# Reading a minibinder interface on an Actinomadura effector-associated domain 2 protein

The target, an effector-associated domain 2-containing protein from Actinomadura (possibly just one domain of it): MIDQSGPAGGGVARGPSAAGGEPLFAFVNTLTSLPSLTDDSGRATLVSLLPPALAASAQHDPRPRIHLFNLVLACLDHEGGLADLLAALSHMEGDSLPMRRALRAAAELTGRPAEAWNDHGG

The starting 94-residue minibinder: SEALRRLERIKGVLQEFAQVYIDQGRFDDDEMEEVELHYRAFAFYLRRARRRLDGADARTYRRLRRIARALRRFLRNNGDPEDFRDLRRELRAA

Computed backbone of the complex, before any changes:
Amino acid sequence: MIDQSGPAGGGVARGPSAAGGEPLFAFVNTLTSLPSLTDDSGRATLVSLLPPALAASAQHDPRPRIHLFNLVLACLDHEGGLADLLAALSHMEGDSLPMRRALRAAAELTGRPAEAWNDHGG
Amino acid sequence: SEALRRLERIKGVLQEFAQVYIDQGRFDDDEMEEVELHYRAFAFYLRRARRRLDGADARTYRRLRRIARALRRFLRNNGDPEDFRDLRRELRAA
Repeated sequence: MIDQSGPAGGGVARGPSAAGGEPLFAFVNTLTSLPSLTDDSGRATLVSLLPPALAASAQHDPRPRIHLFNLVLACLDHEGGLADLLAALSHMEGDSLPMRRALRAAAELTGRPAEAWNDHGG
Repeated sequence: SEALRRLERIKGVLQEFAQVYIDQGRFDDDEMEEVELHYRAFAFYLRRARRRLDGADARTYRRLRRIARALRRFLRNNGDPEDFRDLRRELRAA
């Protein structure tokens, strides 16, 4: 299970979470790797695609990982929020390897199969 | 309940971080960020556990809530050793 964490893992925490983090952390980590979310502009676009009440409940943070963590928690706290998030991400990213990783991590987080999130049109 | 199970897993990770603090005397910035994120996850699952709380789990919930409060103080005071000792006490409580 030692994965492909390259030598330049950037922000690799020594200790417990590095080897087998919570599904929530795994999911957020996949989001930090999405090309659309690497800068503040992309994250602002993502927030603008979400229902206003959900968007308002997610605290901004200039640190991308923390901002995305806050957003994911807000989405999980609203009925349908994770589905809204994944739909917005699919819209921004399309069908890409990073997006497929995010969908698989979402399945692990929720216990729902990844196929439940693949049907963008429907 | 699933939220309580996730809380116990995060508690275990926090206990491992507590040992890191003991060994080093402090957390560096990356370690502080990881602990902050674990606090955010812990607080999230604590709220969910409260919503579905049955009588059998109330004592466990209150113990976990004390951990969350000690961890919040520790983070607010930038990892102060006095707050660490309080946090460790709560993490070790039966």

The site combined a target loop, roughly Ala13 to Glu22, with a helical surface carrying Phe25, Ile66, Phe69, Leu73 and Leu76, bordered by Arg63, Arg65 and Asp77. The binder's first helix lay against the loop, and its second ran across the helical surface.

All structures and binding effects here were computed, not observed in an experiment. Each step was compared with the reference, meaning the best design up to that point.

## Step 1: R9S

Per the model, R9S probably did not alter affinity. Arg9, on the binder's first helix, had formed a salt bridge with target Glu22, which serine hardly reached. Binder Val13's packing on target Pro16 and binder Arg51's bridge to target Asp77 also disappeared, so these contacts looked dispensable. The starting design remained the reference.

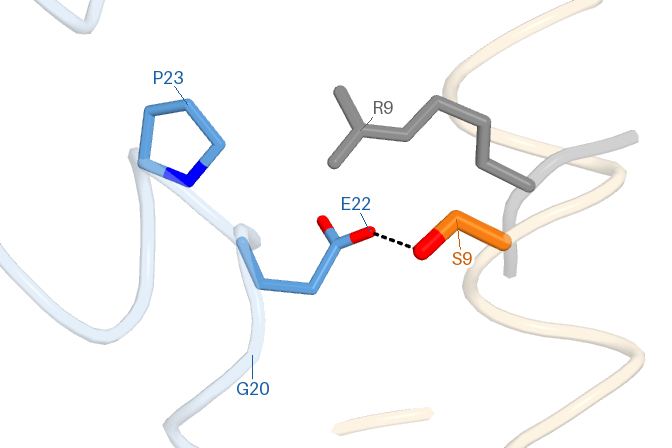
R9S near target Glu22 and Pro23, with the old side chain gray, the new one orange and target residues blue. The close-ups each come from a single predicted structure, whose polar contacts are dashed; the description keeps to bonds found in a majority of the models.

## Step 2: E34Y and L37I

Given E34Y and L37I, both on the second helix, predicted binding dropped. Tyr34 exchanged a salt bridge with target Arg65 for packing against target Ala13. Ile37 kept target Arg65 and Phe69 but lost leucine's contacts with Phe25 and Ile66. Either the missing charge or the altered branching could have been responsible, and neither was kept.

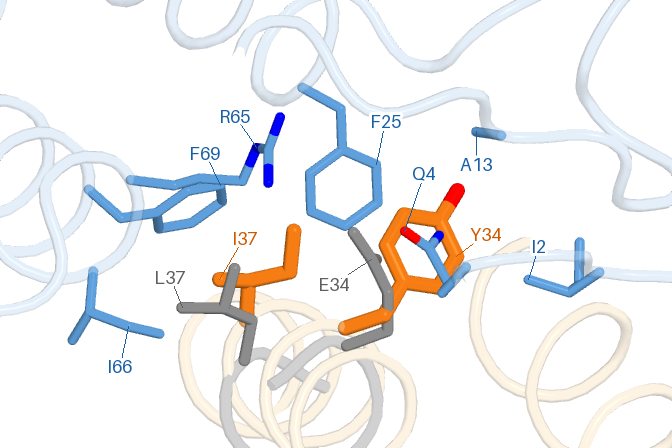
E34Y and L37I with target Ala13, Phe25, Arg65, Ile66 and Phe69.

## Step 3: V13I

With V13I, the binder was expected to hold the target about as firmly. Isoleucine rested on target Pro16 just as valine had, so its extra carbon apparently added little. Valine stayed.

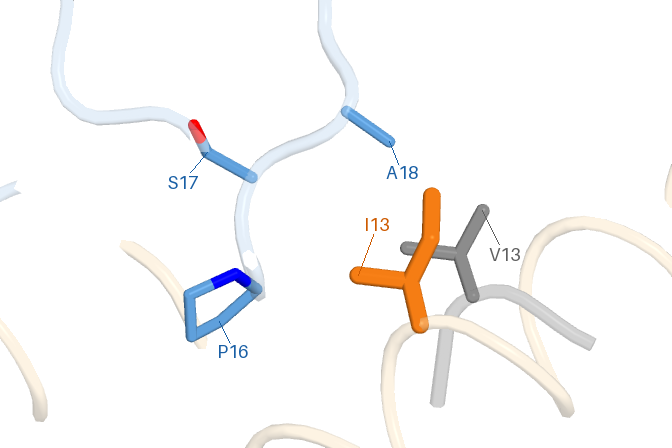
V13I beside target Pro16, Ser17 and Ala18.

## Step 4: L37Y

Here's what L37Y did in the model: it lowered affinity. Tyrosine retained all of leucine's partners and also reached target Val28. Elsewhere, binder Tyr45 gained target Leu24, while binder Glu16 lost target Pro16. The bulky ring may have shifted the binder's seating, a reminder that touching more residues need not mean fitting better.

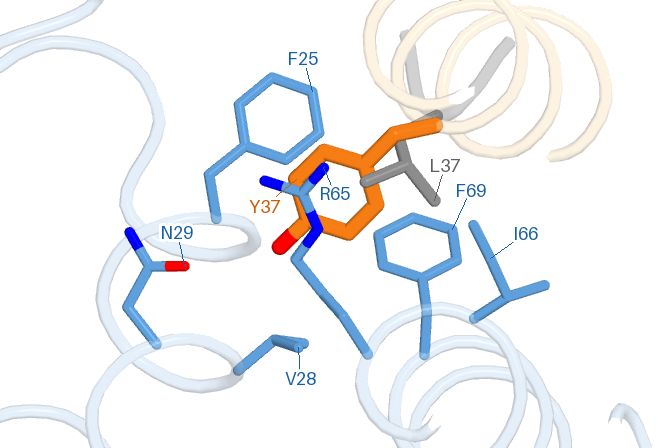
L37Y among target Phe25, Val28, Arg65, Ile66 and Phe69.

## Step 5: L37Y and R48K

L37Y with R48K likely disfavored complex formation. Tyr37 packed as in step 4. Farther along the second helix, Lys48 formed a salt bridge to target Asp77, which arginine had only grazed, while binder Phe44 and Arg51 lost touch with that aspartate. The new bridge evidently did not rescue the tyrosine, and the reference was unchanged.

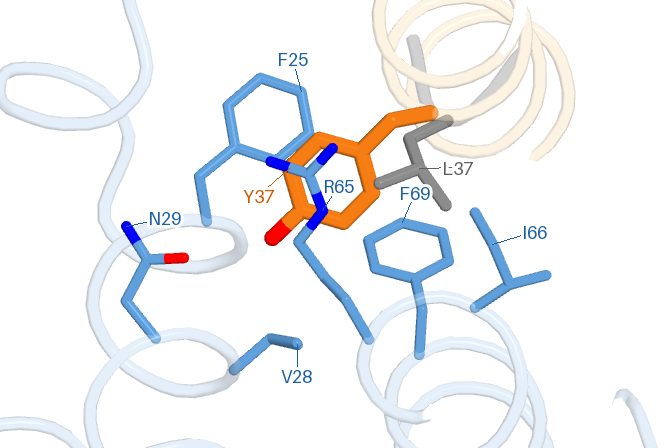
L37Y in the double mutant, with target Phe25, Val28, Arg65 and Phe69.

## Step 6: F17W and E36L

Per the model, F17W with E36L probably boosted affinity. Binder Phe17 had only packed against target Pro16; tryptophan also covered Gly15 and hydrogen-bonded to the Pro16 backbone. Leu36 gave up a salt bridge with target Arg63 but stayed on Ile66, a natural partner for a nonpolar side chain.

Binder Val13, His38 and Tyr45 also gained contacts with the target loop, including a His38 hydrogen bond to the Ala18 backbone. Neither mutation can take sole credit, and both entered the reference.

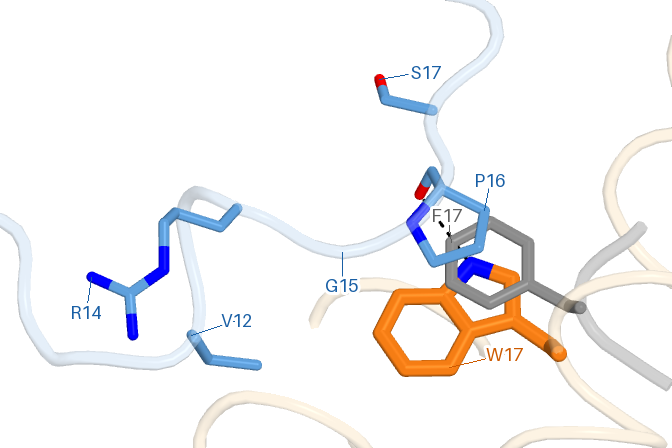
F17W beside target Arg14, Gly15, Pro16 and Ser17.

## Step 7: R6M and V13L

Computed binding fell with R6M and V13L, both on the first helix. Met6 lost arginine's salt bridge to target Glu22 and its packing on Pro23. Leu13 no longer nestled against target Pro16, Ser17 and Ala18, and binder His38 lost its backbone hydrogen bond. A looser grip on the loop was a plausible cause, and the pair was dropped.

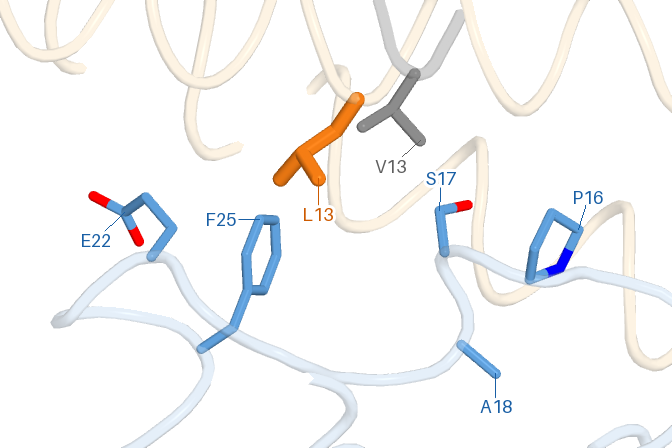
V13L with target Pro16, Ser17, Ala18 and Glu22.

## Step 8: W17I and F44I

With W17I and F44I, the binder was predicted to hold the target far less firmly. The model could not place it reliably, so there were no new contacts to read. Binder Trp17 had covered target Gly15 and Pro16, and Phe44 had covered target Leu73, Leu76 and Asp77. Removing both rings may have undone separate anchors at once.

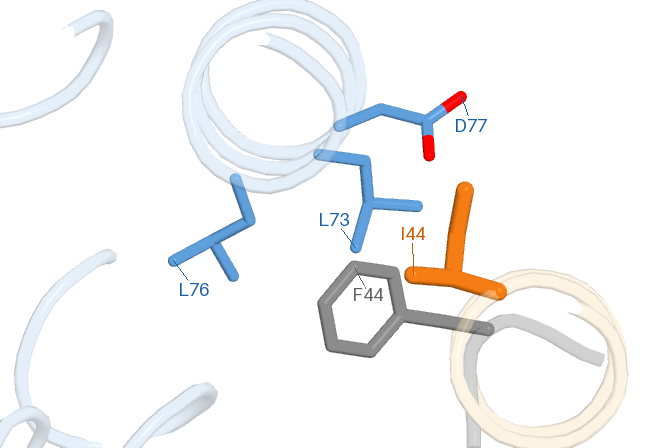
F44I with target Leu73, Leu76 and Asp77.

## Step 9: R40Q and F44L

The modelled effect of R40Q with F44L was lower affinity. Gln40 kept the hydrogen bond to target Asn70 and touched Leu73, but lost arginine's packing on Phe69. Leu44 still met target Leu73 and Leu76, though not Asp77. Binder Ala41 also left target Phe69, so the shorter side chains may have left this hydrophobic surface poorly covered. Neither was kept.

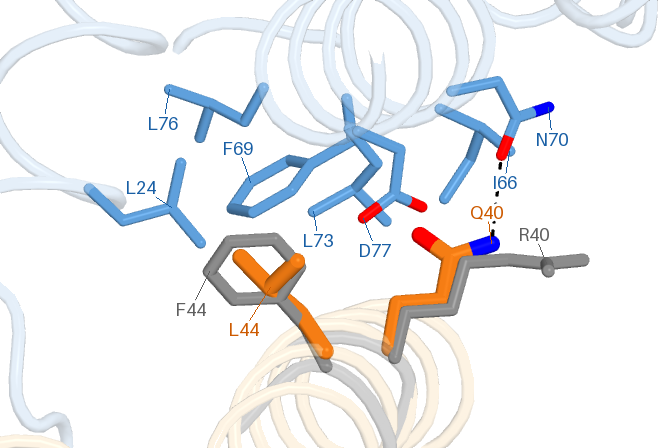
R40Q and F44L facing target Phe69, Asn70, Leu73 and Leu76.

## Step 10: R6G

R6G likely left complex formation unaffected. Glycine had no lasting contact with the target, so arginine's bridge to target Glu22 and packing on Pro23 seemed to be worth little. That cast suspicion on V13L in step 7, although it was never tried alone. Arg6 stayed in the reference.

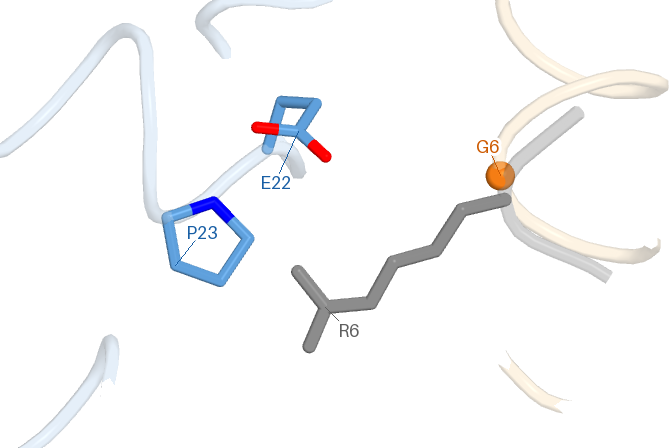
R6G near target Glu22 and Pro23.

## Step 11: Y45W

According to the model, Y45W probably lowered affinity. Tyr45, on the second helix, had both hydrogen-bonded to and packed against target Glu22. Tryptophan kept a hydrogen bond but lost the packing, perhaps because the larger ring sat less comfortably there. Tyrosine was retained.

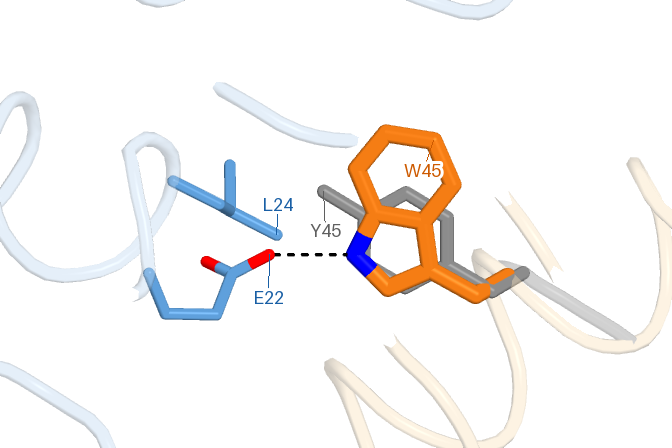
Y45W beside target Glu22 and Leu24.

## Step 12: L37R and R48K

Given L37R and R48K, predicted binding dropped sharply, and no dependable bound arrangement emerged. Binder Leu37 had sat among target Phe25, Arg65, Ile66 and Phe69, while Arg48 had hydrogen-bonded to the target's Leu76 backbone. Burying a positive charge beside Arg65 seemed the likelier problem, though the lysine could have contributed. Both were discarded.

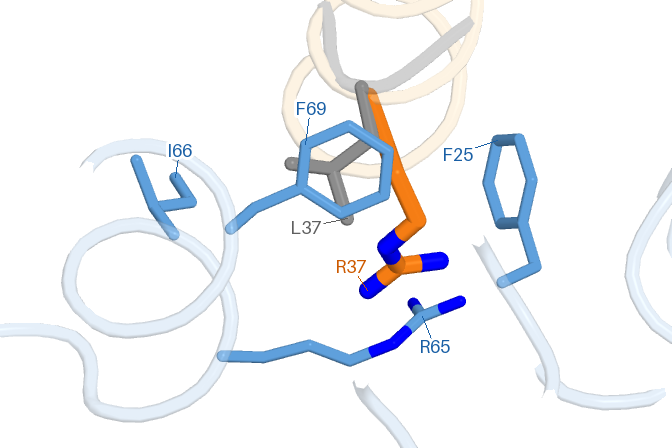
L37R laid onto the earlier design's pose, with target Phe25, Arg65, Ile66 and Phe69.

## Step 13: E16R and E34S

With E16R and E34S, the binder was expected to hold the target less firmly. Arg16 packed on target Pro16 as glutamate had, whereas Ser34 could not sustain the salt bridge to target Arg65. The lost bridge offered one explanation, and adding positive charge near an arginine-bearing loop offered another. The reference stood.

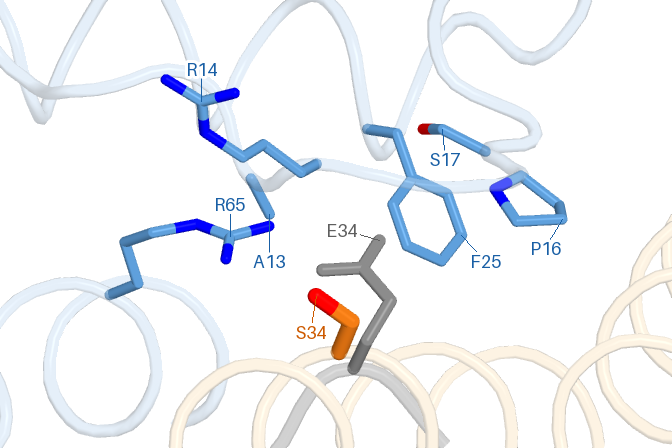
E34S with target Ala13, Arg14 and Arg65.

## Step 14: E31Q and E34M

Here's what E31Q and E34M did: they reduced computed affinity. Binder Glu31 had no persistent partner in the reference, and glutamine only brushed target Ala13. Met34 lost the bridge to target Arg65, and binder Val13 and His38 lost loop contacts. Every replacement of Glu34 had now accompanied a decline, which suggested its charge mattered, though it never changed alone.

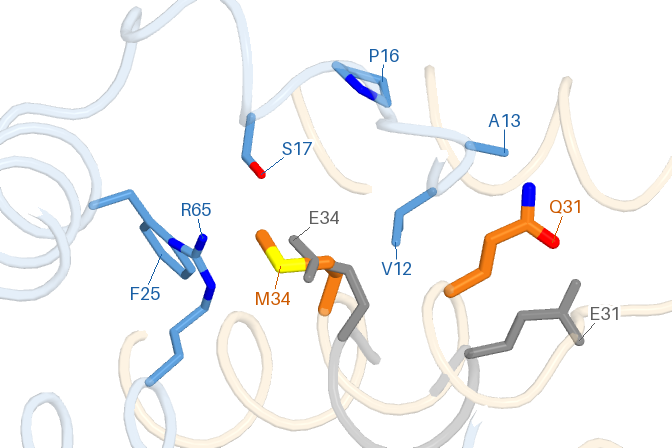
E31Q and E34M near target Ala13, Pro16 and Arg65.

## Step 15: R40K

R40K likely favored complex formation. Lysine preserved the packing on target Phe69 and the hydrogen bond to Asn70, giving up only arginine's packing against Asn70. The contacts did not explain the gain, though a slimmer charged tip may have fitted more easily. Lys40 joined the reference.

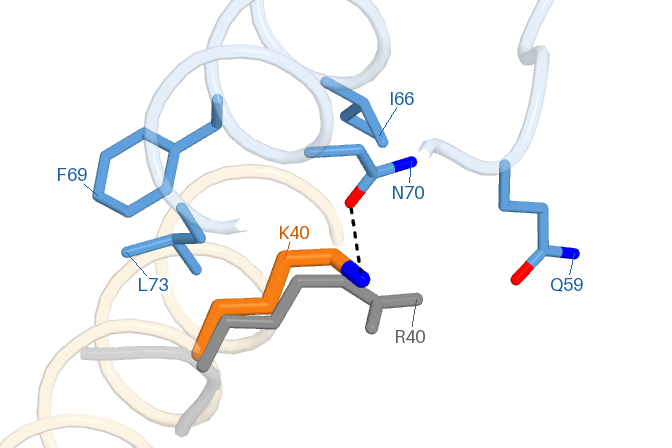
R40K with target Ile66, Phe69, Asn70 and Leu73.

## Step 16: R9S and A41G

Per the model, R9S with A41G probably raised affinity. Ser9 replaced arginine's salt bridge to target Glu22 with a hydrogen bond and lost the bond to the Gly21 backbone. Gly41 only skimmed target Phe25 and Phe69, where alanine had packed. Meanwhile, binder Ile10 reached target Phe25, Glu33 reached Arg63 and Tyr45 reached Leu24.

Removing a methyl group may have let the helices settle differently. R9S had been neutral in step 1, but on a different background, so the gain could not be assigned to glycine alone. Both were carried forward.

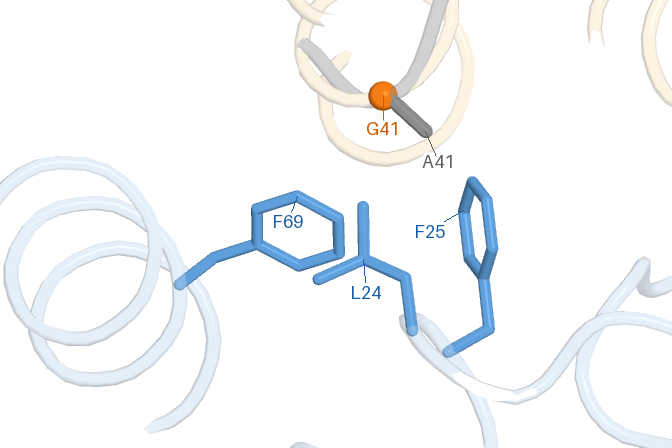
A41G opposite target Leu24, Phe25 and Phe69.

## Step 17: E33K and L37M

Predicted binding fell steeply with E33K and L37M. Lys33 lost glutamate's bridge to target Arg65 and, despite a new bridge to Asp61, put positive charge close to Arg63. Met37 kept leucine's partners and added target Phe25, while binder Arg6 and Ser9 lost their bonds to target Glu22. Repulsion was a plausible culprit, but methionine could not be cleared. Neither was kept.

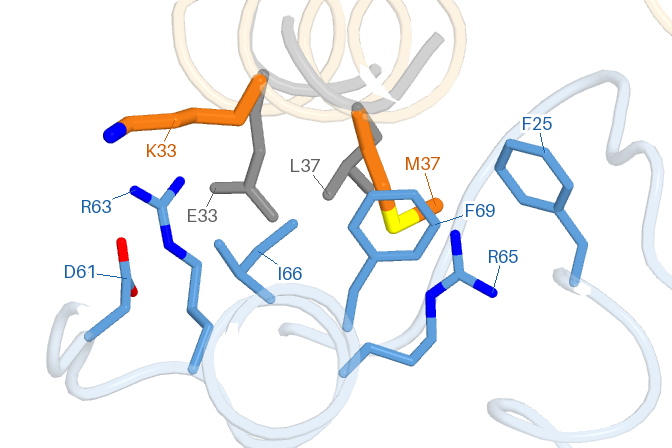
E33K and L37M with target Phe25, Asp61, Arg63, Arg65 and Phe69.

## Step 18: W17Y and Y45E

With W17Y and Y45E, the modelled binder held the target less firmly. Tyr17 kept only the packing on target Pro16, losing Arg14, Gly15 and the backbone hydrogen bond. Glu45 found no stable partner where tyrosine had met target Leu24. Either loss could have mattered, and the reference stayed.

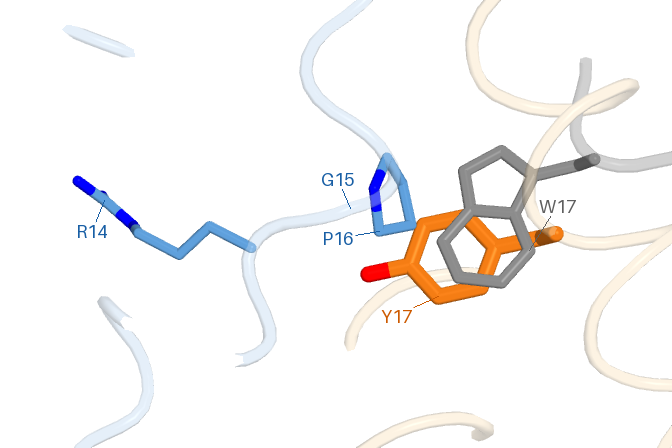
W17Y beside target Arg14, Gly15 and Pro16.

## The resulting design

The best design was the one from step 16, carrying R9S, F17W, E36L, R40K and A41G. It was predicted to bind far better than the start, with a confidently modelled interface.

Its sequence: SEALRRLESIKGVLQEWAQVYIDQGRFDDDEMEEVLLHYKGFAFYLRRARRRLDGADARTYRRLRRIARALRRFLRNNGDPEDFRDLRRELRAA

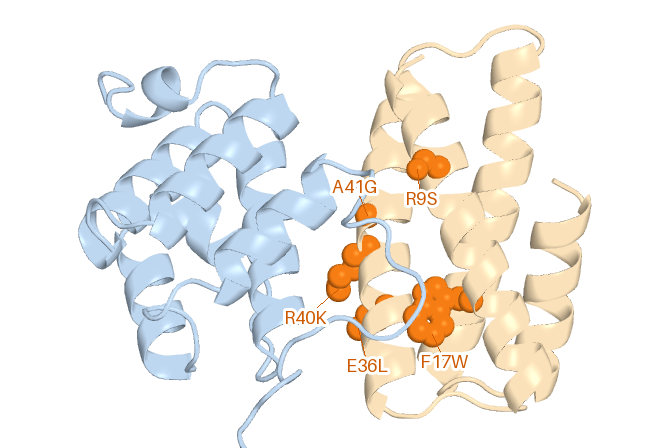
The final complex, with the target pale blue, the binder pale orange and side chains that differ from the start as orange spheres.

## What this target wants from a binder

The predictions favored a hydrophobic second helix with well-placed charges at its edges. That meant binder Leu37 against target Ile66 and Phe69, Phe44 over Leu73 and Leu76, and Tyr45 beside Leu24. Lysine suited position 40, next to target Phe69 and Asn70. Leu36 and Gly41 were also favored, though each arrived with another mutation. Binder Glu33 and Glu34 complemented target Arg65, and Arg47 paired with Asp77.

Along the target loop, the model favored binder Trp17 for its broad ring and backbone hydrogen bond, supported by His38 and by valine or, on the starting background, isoleucine at 13. The salt bridges from binder positions 6 and 9 to target Glu22 appeared optional.

The changes to avoid, on these predictions, were tyrosine at 37 and tryptophan at 45. Paired mutations also argued against positive charge at 33 or 37, removing the acid at 34, and shrinking the rings at 17 and 44.